Designing a minibinder against FabG

The target is the bacterial 3-oxoacyl-[acyl-carrier-protein] reductase FabG.

Target sequence: MLYSMVKGAQNAFIKGLAKELAPSGIRANAVSPGAVKTDMMNRFTQEDITMLEEEIPLGRLASPEEVADVIWFLASKQSSYITGQILSVNGGWYC

Starting binder: SPNINIVILEKPSEDGDEIVYEAIIADENGNVVYAESSSLKEALKELLEKFSDEELKRKLKDAIDEAFEKYKEAQ

Modelled complex:
Amino acid sequence: MLYSMVKGAQNAFIKGLAKELAPSGIRANAVSPGAVKTDMMNRFTQEDITMLEEEIPLGRLASPEEVADVIWFLASKQSSYITGQILSVNGGWYC
Amino acid sequence: SPNINIVILEKPSEDGDEIVYEAIIADENGNVVYAESSSLKEALKELLEKFSDEELKRKLKDAIDEAFEKYKEAQ
Repeated sequence: MLYSMVKGAQNAFIKGLAKELAPSGIRANAVSPGAVKTDMMNRFTQEDITMLEEEIPLGRLASPEEVADVIWFLASKQSSYITGQILSVNGGWYC
Repeated sequence: SPNINIVILEKPSEDGDEIVYEAIIADENGNVVYAESSSLKEALKELLEKFSDEELKRKLKDAIDEAFEKYKEAQ
């Protein structure tokens, strides 16, 4: 729930930044990952991870590489019309 | 024109108790500069210090300052 409140404020900032930079041809976006398979997950039991994965529609945690791929996509020409957006990378976990 | 994108990545701190912001400038050639902080403003400030193109750095700084001013007014 705290994530949702913080995201609201970040949404306004990202949109403002994107508008200021658009005349310069510079895009600005944010990435909001969900649950990512990192070394910090070693603090959780397998049962905890399994319960979390059952809540995620894609049925698994994201890899760090999957989050990095989104960042690279946003840096590429393939996303040239995307600016001012927060892209949630959460496997459908929450919207 | 160069295809430059500023990406802000939101992630939990090492101990999980707070949000850390990673501010990233990436260009189409795969060049990346980044900085992180528990403060979005500080992450962006530190990011700019790592950037060597002075004309682009000034444009980025002006836009960041303006965006923060508008954000503060909306609060």

All structures and effects described here are computed predictions, and none has been checked by measurement.

1. The mutant I64A, A67F, F68V is strongly disfavored by the calculation, so the starting design remains the baseline. All these positions lie in the binder's second helix. Ala67 originally rests against the target's Phe13 and Leu17, whereas Phe67 meets Phe13 and Gly16 and no longer reaches Leu17. Val68 loses the packing that Phe68 had with target Phe13, and Ala64 gives up a faint contact with the same patch. The likely problem is that bulk has been moved to where the helix already sits close and taken from where it must reach.

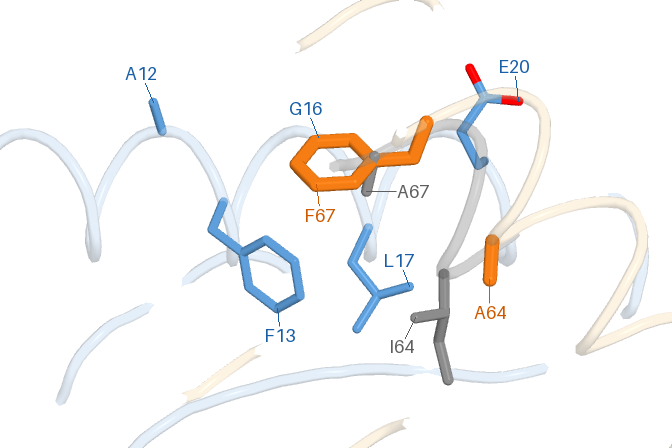
A67F and I64A near target Phe13, Gly16 and Leu17, with old side chains in gray, new ones in orange and target residues in blue. These views use one predicted model apiece and draw its polar contacts as dashes; a bond that most other predictions lack is treated as absent in the text.

2. The calculation disfavors V7L, L9P, E66S. On the binder's first strand, Leu7 keeps the contacts of Val7 with target Ile71 and Leu74, while Pro9 trades target Val31 and Pro33 for Ile71. This strand pairs with a target strand through backbone hydrogen bonds, and proline may distort it here. In the second helix, Ser66 replaces a like-charge approach to target Glu20 with a hydrogen bond. That looks helpful, but the set as a whole is discarded.

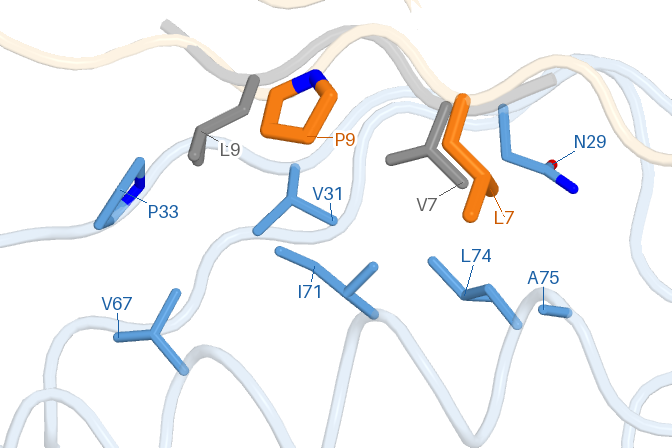
V7L and L9P with target Val31, Pro33, Ile71 and Leu74.

3. Combining E10L, S13V and Y21S gives a mutant that the calculation heavily disfavors. The model cannot place it reliably on the target, so there are no new contacts to interpret. In the baseline, binder Glu10 forms a backbone hydrogen bond with target Val31, loop residue Ser13 grazes target Met40, and Tyr21 on the second strand grazes target Val6 and Gln10. Any of the mutations could be responsible, perhaps by disturbing the binder's own fold.

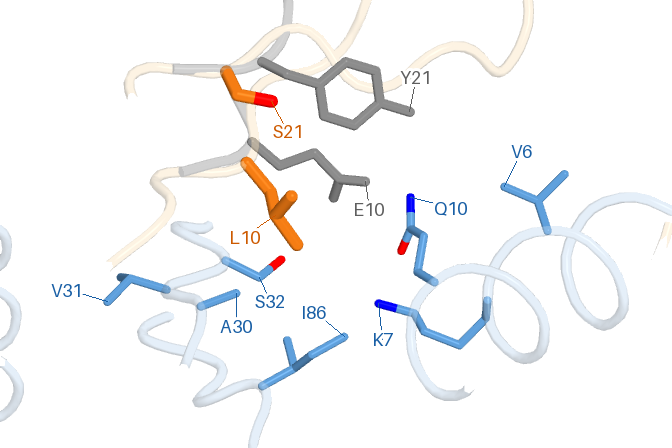
E10L and Y21S with target Val6, Gln10, Val31 and Ser32.

4. With L9M, V32M, Y71W, the calculation shows no real preference, and the baseline stays. Binder Met9 keeps target Val31 and Pro33 and adds Ile71, while Met32 on the third strand lies against target Trp72 just as Val32 did. Near the binder's C-terminus, Trp71 extends the old contact with target Ala9 to Ala12 and Phe13 and donates a hydrogen bond to the Ala9 backbone. A longer list of contacts does not necessarily make a better design.

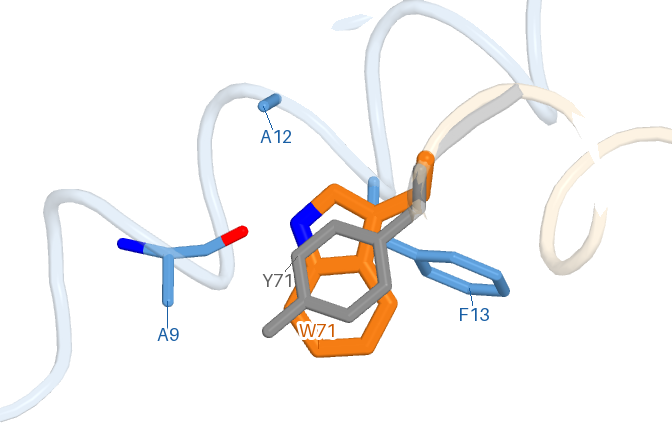
Y71W beside target Ala9, Ala12 and Phe13.

5. The mutant I19P, L44I, A63L is sharply disfavored by the calculation. Again no dependable complex emerges. Previously, binder Ala63 in the second helix sat against target Glu20 and Leu21, Leu44 in the first helix against target Phe13, and Ile19 only brushed target Tyr3. Leucine may be too large for position 63, but a proline in the second strand or a beta-branched residue in the first helix could equally unsettle the fold.

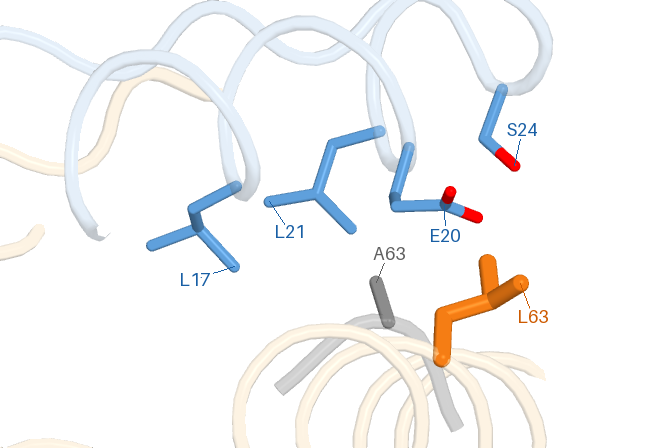
A63L among target Leu17, Glu20, Leu21 and Ser24.

6. E10Y, L44V, I64M is disfavored by the calculation. Binder Tyr10 keeps the backbone bond to target Val31, adds a hydrogen bond to Asn11 and lies against Ile14, Ala30 and Ser32. Binder Met64 is as marginal at the interface as Ile64 was, and the shorter Val44 no longer reaches target Phe13. Losing that hydrophobic contact may outweigh the gains, although the tyrosine could carry a cost of its own.

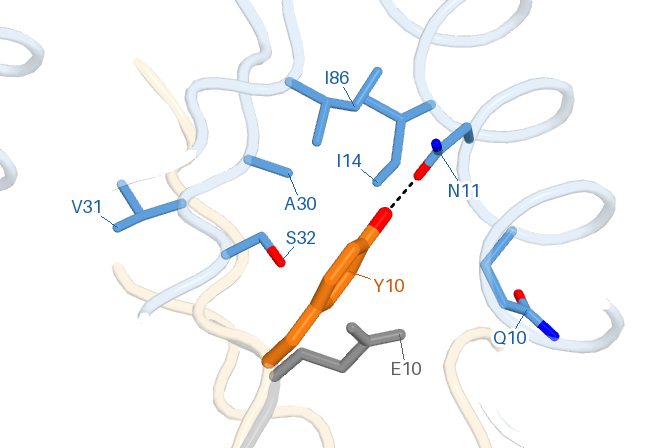
E10Y with target Asn11, Ile14, Ala30, Val31 and Ser32.

7. The pair L9N, P12R is neither favored nor disfavored by the calculation, and is not carried forward. Binder Asn9 leaves target Val31 and Pro33 for Ile71. At the end of the same strand, Arg12 rests on target Met40, whereas Pro12 only skimmed Tyr3. Either position 9 tolerates a polar side chain, or the two mutations offset each other.

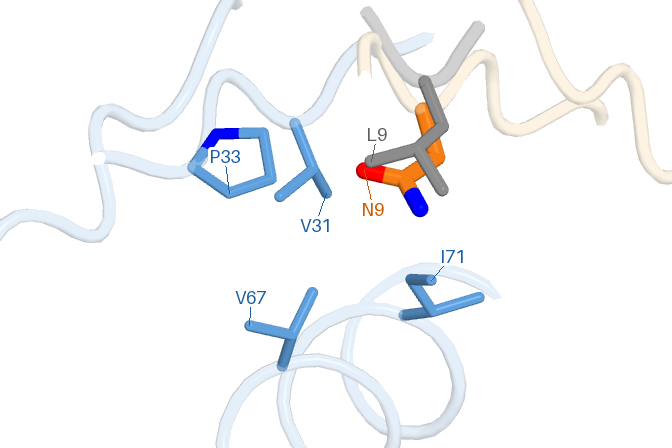
L9N with target Val31, Pro33 and Ile71.

8. The calculation disfavors the mutant E14I, Y21I. Binder Glu14, in a loop, had glancing contacts with target Met40 and Arg43, and Ile14 has no lasting contact at all. Binder Ile21 retains only a light touch on target Gln10, and Leu60 comes away from target Ile26. These modest changes explain little, though removing an acid near an arginine and leaving a hydrophobic side chain without a partner could both cost something.

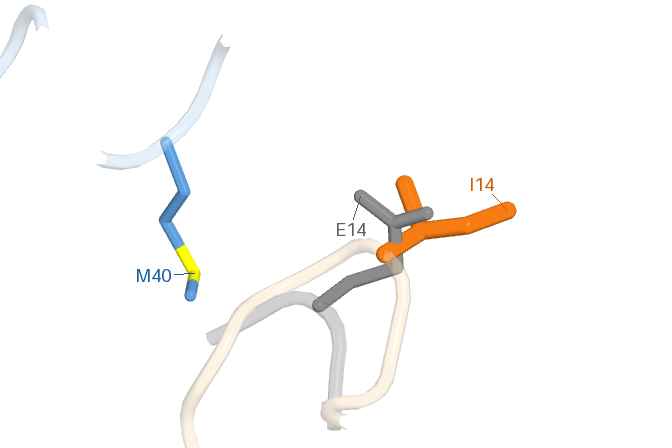
E14I near target Met40.

9. S1H with N5A is favored by the calculation and becomes the new baseline. Binder position 1 has no stable target contact before or after. On the first strand, Ala5 sits against target Ala75 as Asn5 did, and neighboring Ile6 now reaches target Ile26. A methyl group may suit this nonpolar spot better than an amide, which is costly to shield from water, but the mutations are not tested separately.

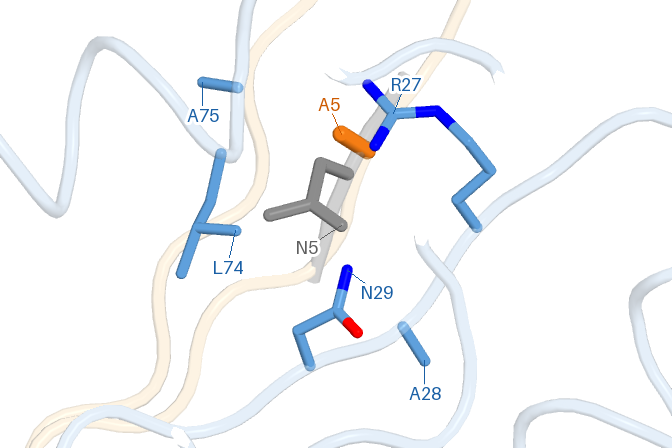
N5A beside target Ala75, with Arg27, Ala28, Asn29 and Leu74 nearby.

10. Against this new baseline, E10D, A67W is strongly disfavored by the calculation. Binder Asp10 keeps the backbone bond to target Val31 and gains a salt bridge with Lys7. Binder Trp67 contacts target Ala12 and Phe13 but loses Leu17, and the neighboring Glu66 stops packing against target Glu20. As with Phe67 earlier, a large ring probably keeps the helix from settling where alanine allows it to.

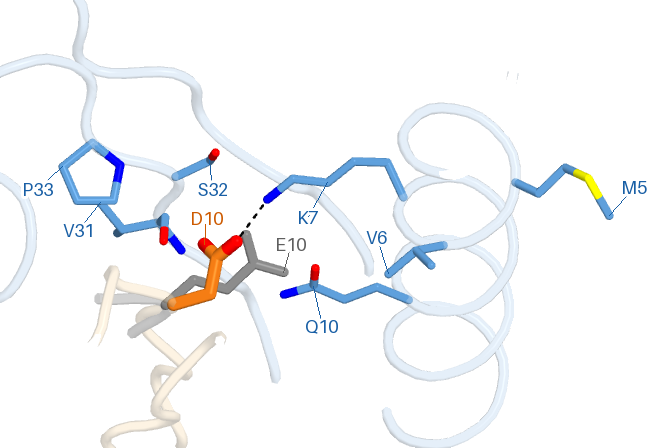
E10D with target Lys7, Val31 and Ser32.

11. The mutant E10D, D15T, K59Y is disfavored by the calculation. This time binder Asp10 hydrogen-bonds to target Ser32, while Thr15 loses the hydrogen bond that the Asp15 backbone made to target Arg43. In the second helix, Tyr59 covers target Leu21, Ser24 and Ile26 and hydrogen-bonds to Ser24, far more than Lys59 did. However, binder Ile4 loses its backbone pairing with target Arg27, so the ring may be gaining contact at the strand's expense. Asp10 is also suspect, since both mutants containing it fare poorly.

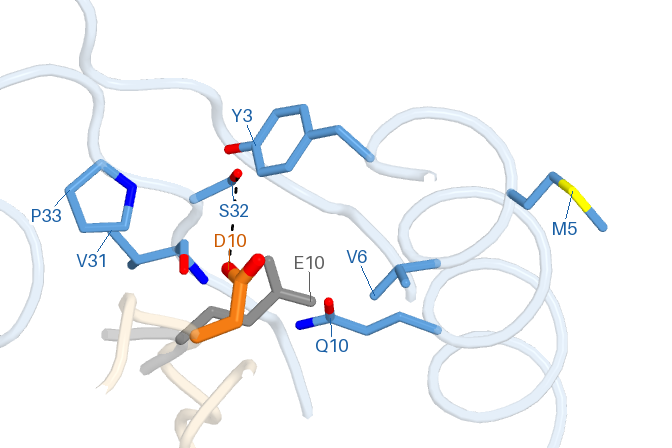
E10D with target Val31, Ser32 and Pro33.

12. The calculation favors P2Y, K59L, E66D, and these mutations all join the baseline. Binder Pro2 had no lasting contact, but Tyr2 lies on target Ile26 and forms a backbone hydrogen bond with Ser24. Binder Asn3 and Ile4 also gain backbone bonds to target Gly25. Replacing proline frees a backbone NH and relaxes the chain, which plausibly lets the strand pairing extend toward the N-terminus. Binder Leu59 only brushes the target, and Asp66 still places a negative charge near target Glu20, so position 2 offers the clearest explanation without proving it.

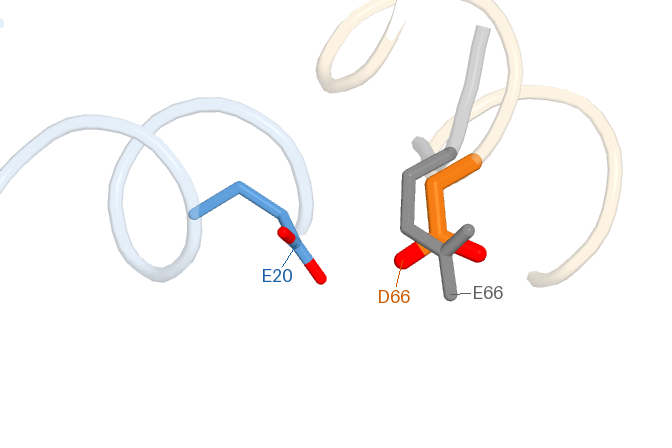
E66D next to target Glu20.

13. L9V, E10P, D66R is favored by the calculation and is adopted as the baseline. Binder Arg66 turns the repulsion with target Glu20 into a salt bridge. Val9, a good strand former, keeps target Pro33 and Ile71 but releases Val31. Binder Pro10 gives up hydrogen bonds to target Val31 and Ser32 and instead nestles against Met5 and Val6, while Pro12 gains target Met40. Proline may fit here because the strand pairing is ending anyway. The charge reversal is an attractive explanation, but the gain belongs to the whole set.

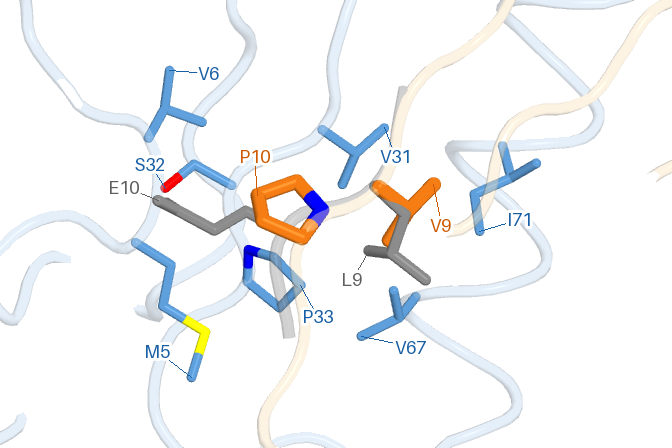
E10P and L9V with target Met5, Val6, Val31, Pro33 and Ile71.

14. The mutant Y2H, P12L, E73A is disfavored by the calculation. Binder His2 loses both the backbone bond to target Ser24 and the packing on Ile26, and Ile4 loses its bond to target Gly25. Binder Leu12 drops the contacts of Pro12 with target Met5 and Met40, while Ala73 loses only a faint touch on target Ala9. Histidine also has a backbone NH, so simply avoiding proline at position 2 seems insufficient: the tyrosine ring probably helps hold this segment down.

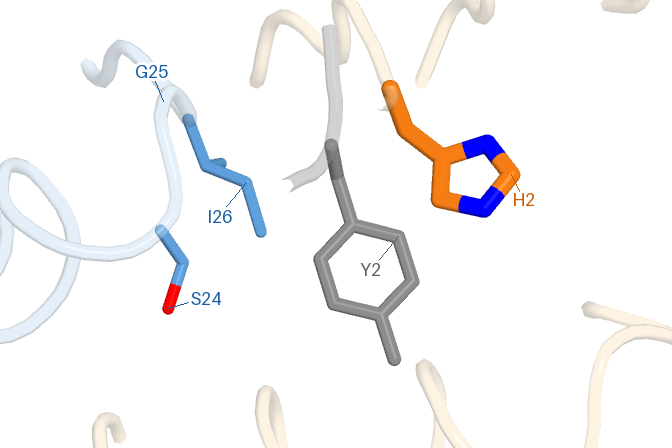
Y2H with target Ser24, Gly25 and Ile26.

15. The calculation disfavors V9H, Y21F, L59F. Binder His9 adds target Val31 and Val67 to its contacts, but brings a polar ring into a hydrophobic patch. Binder Phe21 lacks the hydroxyl with which Tyr21 now bonds to target Gln10, and shifts to Val6. Binder Phe59 spreads over target Leu21, Ser24 and Ile26, while Leu60 loses Ile26. The lost hydrogen bond and competition from the larger ring at 59 are both plausible costs.

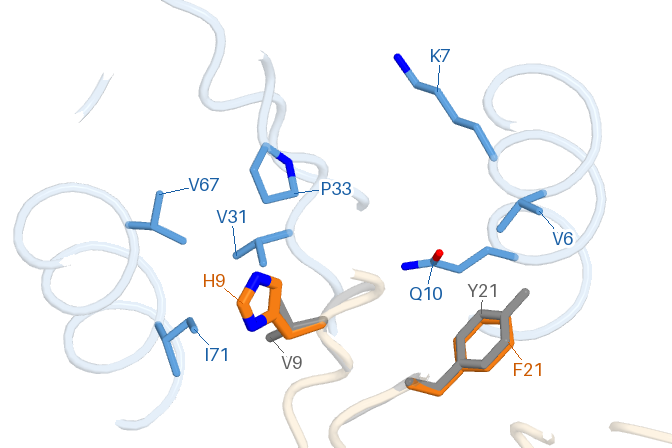
V9H and Y21F with target Val6, Gln10, Val31, Pro33, Val67 and Ile71.

16. I8T with A63E is strongly disfavored by the calculation, leaving the baseline unchanged. Binder Thr8 keeps the backbone bonds to target Asn29 and Val31 and adds a hydrogen bond to Gln10, but loses the packing of Ile8 against Ile14 and Ala30. Binder Glu63 still touches target Leu21, yet puts a negative charge beside Glu20. Weaker hydrophobic packing and charge repulsion probably both contribute.

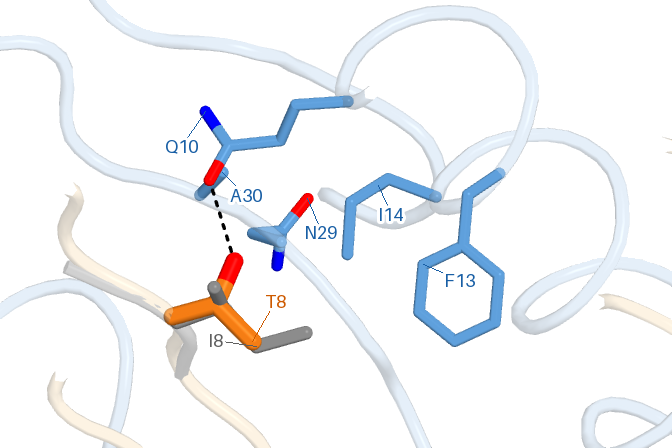
I8T with target Gln10, Ile14, Asn29 and Ala30.

The best design overall is mutant 13, which carries S1H, P2Y, N5A, L9V, E10P, K59L and E66R relative to the start. The calculation favors it over the starting design by a wide margin and predicts its interface with confidence.

Final binder: HYNIAIVIVPKPSEDGDEIVYEAIIADENGNVVYAESSSLKEALKELLEKFSDEELKRLLKDAIDRAFEKYKEAQ

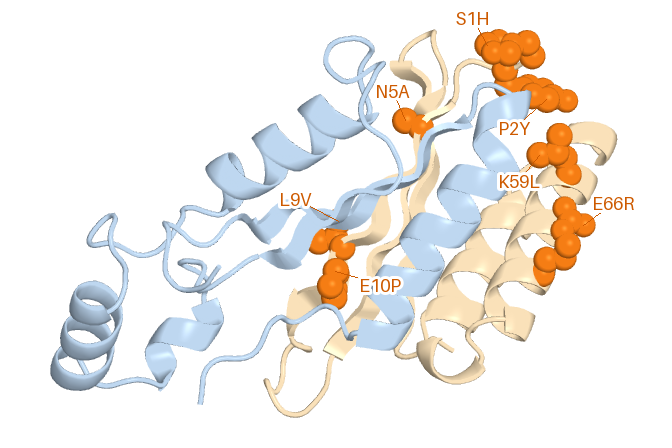
The final complex, with the target in pale blue, the binder in pale orange and side chains that differ from the start as orange spheres.

The predictions favor a binder that pairs its backbone with the target from Ser24 to Val31, through binder positions 2, 4, 6 and 8. The preferred side chains along this stretch are mostly hydrophobic: Tyr2, Ile4 and Ile6 on target Ile26, a small Ala5 on Ala75, and Ile8 on Ile14 and Ala30. Binder position 9 is more permissive, with valine in the best design, and prolines at 10 and 12 meet target Met5, Val6 and Met40.

On the target's helical face, the predictions favor binder Leu40, Leu44 and Phe68 around Phe13, binder Leu60 against Leu21 and Ile26, and alanines at 63 and 67 where the helices come close. The preferred polar partners are binder Arg66 for target Glu20 and binder Tyr21 for target Gln10.

The changes to avoid, as predicted, are larger residues at binder positions 63 and 67, aromatic rings at 59, an added acid at 63 beside target Glu20, and trimming Ile8, Leu44 or Phe68. Because every mutant combines mutations, these preferences are inferences from patterns, and extra contacts alone are a poor guide to which design the calculation will favor.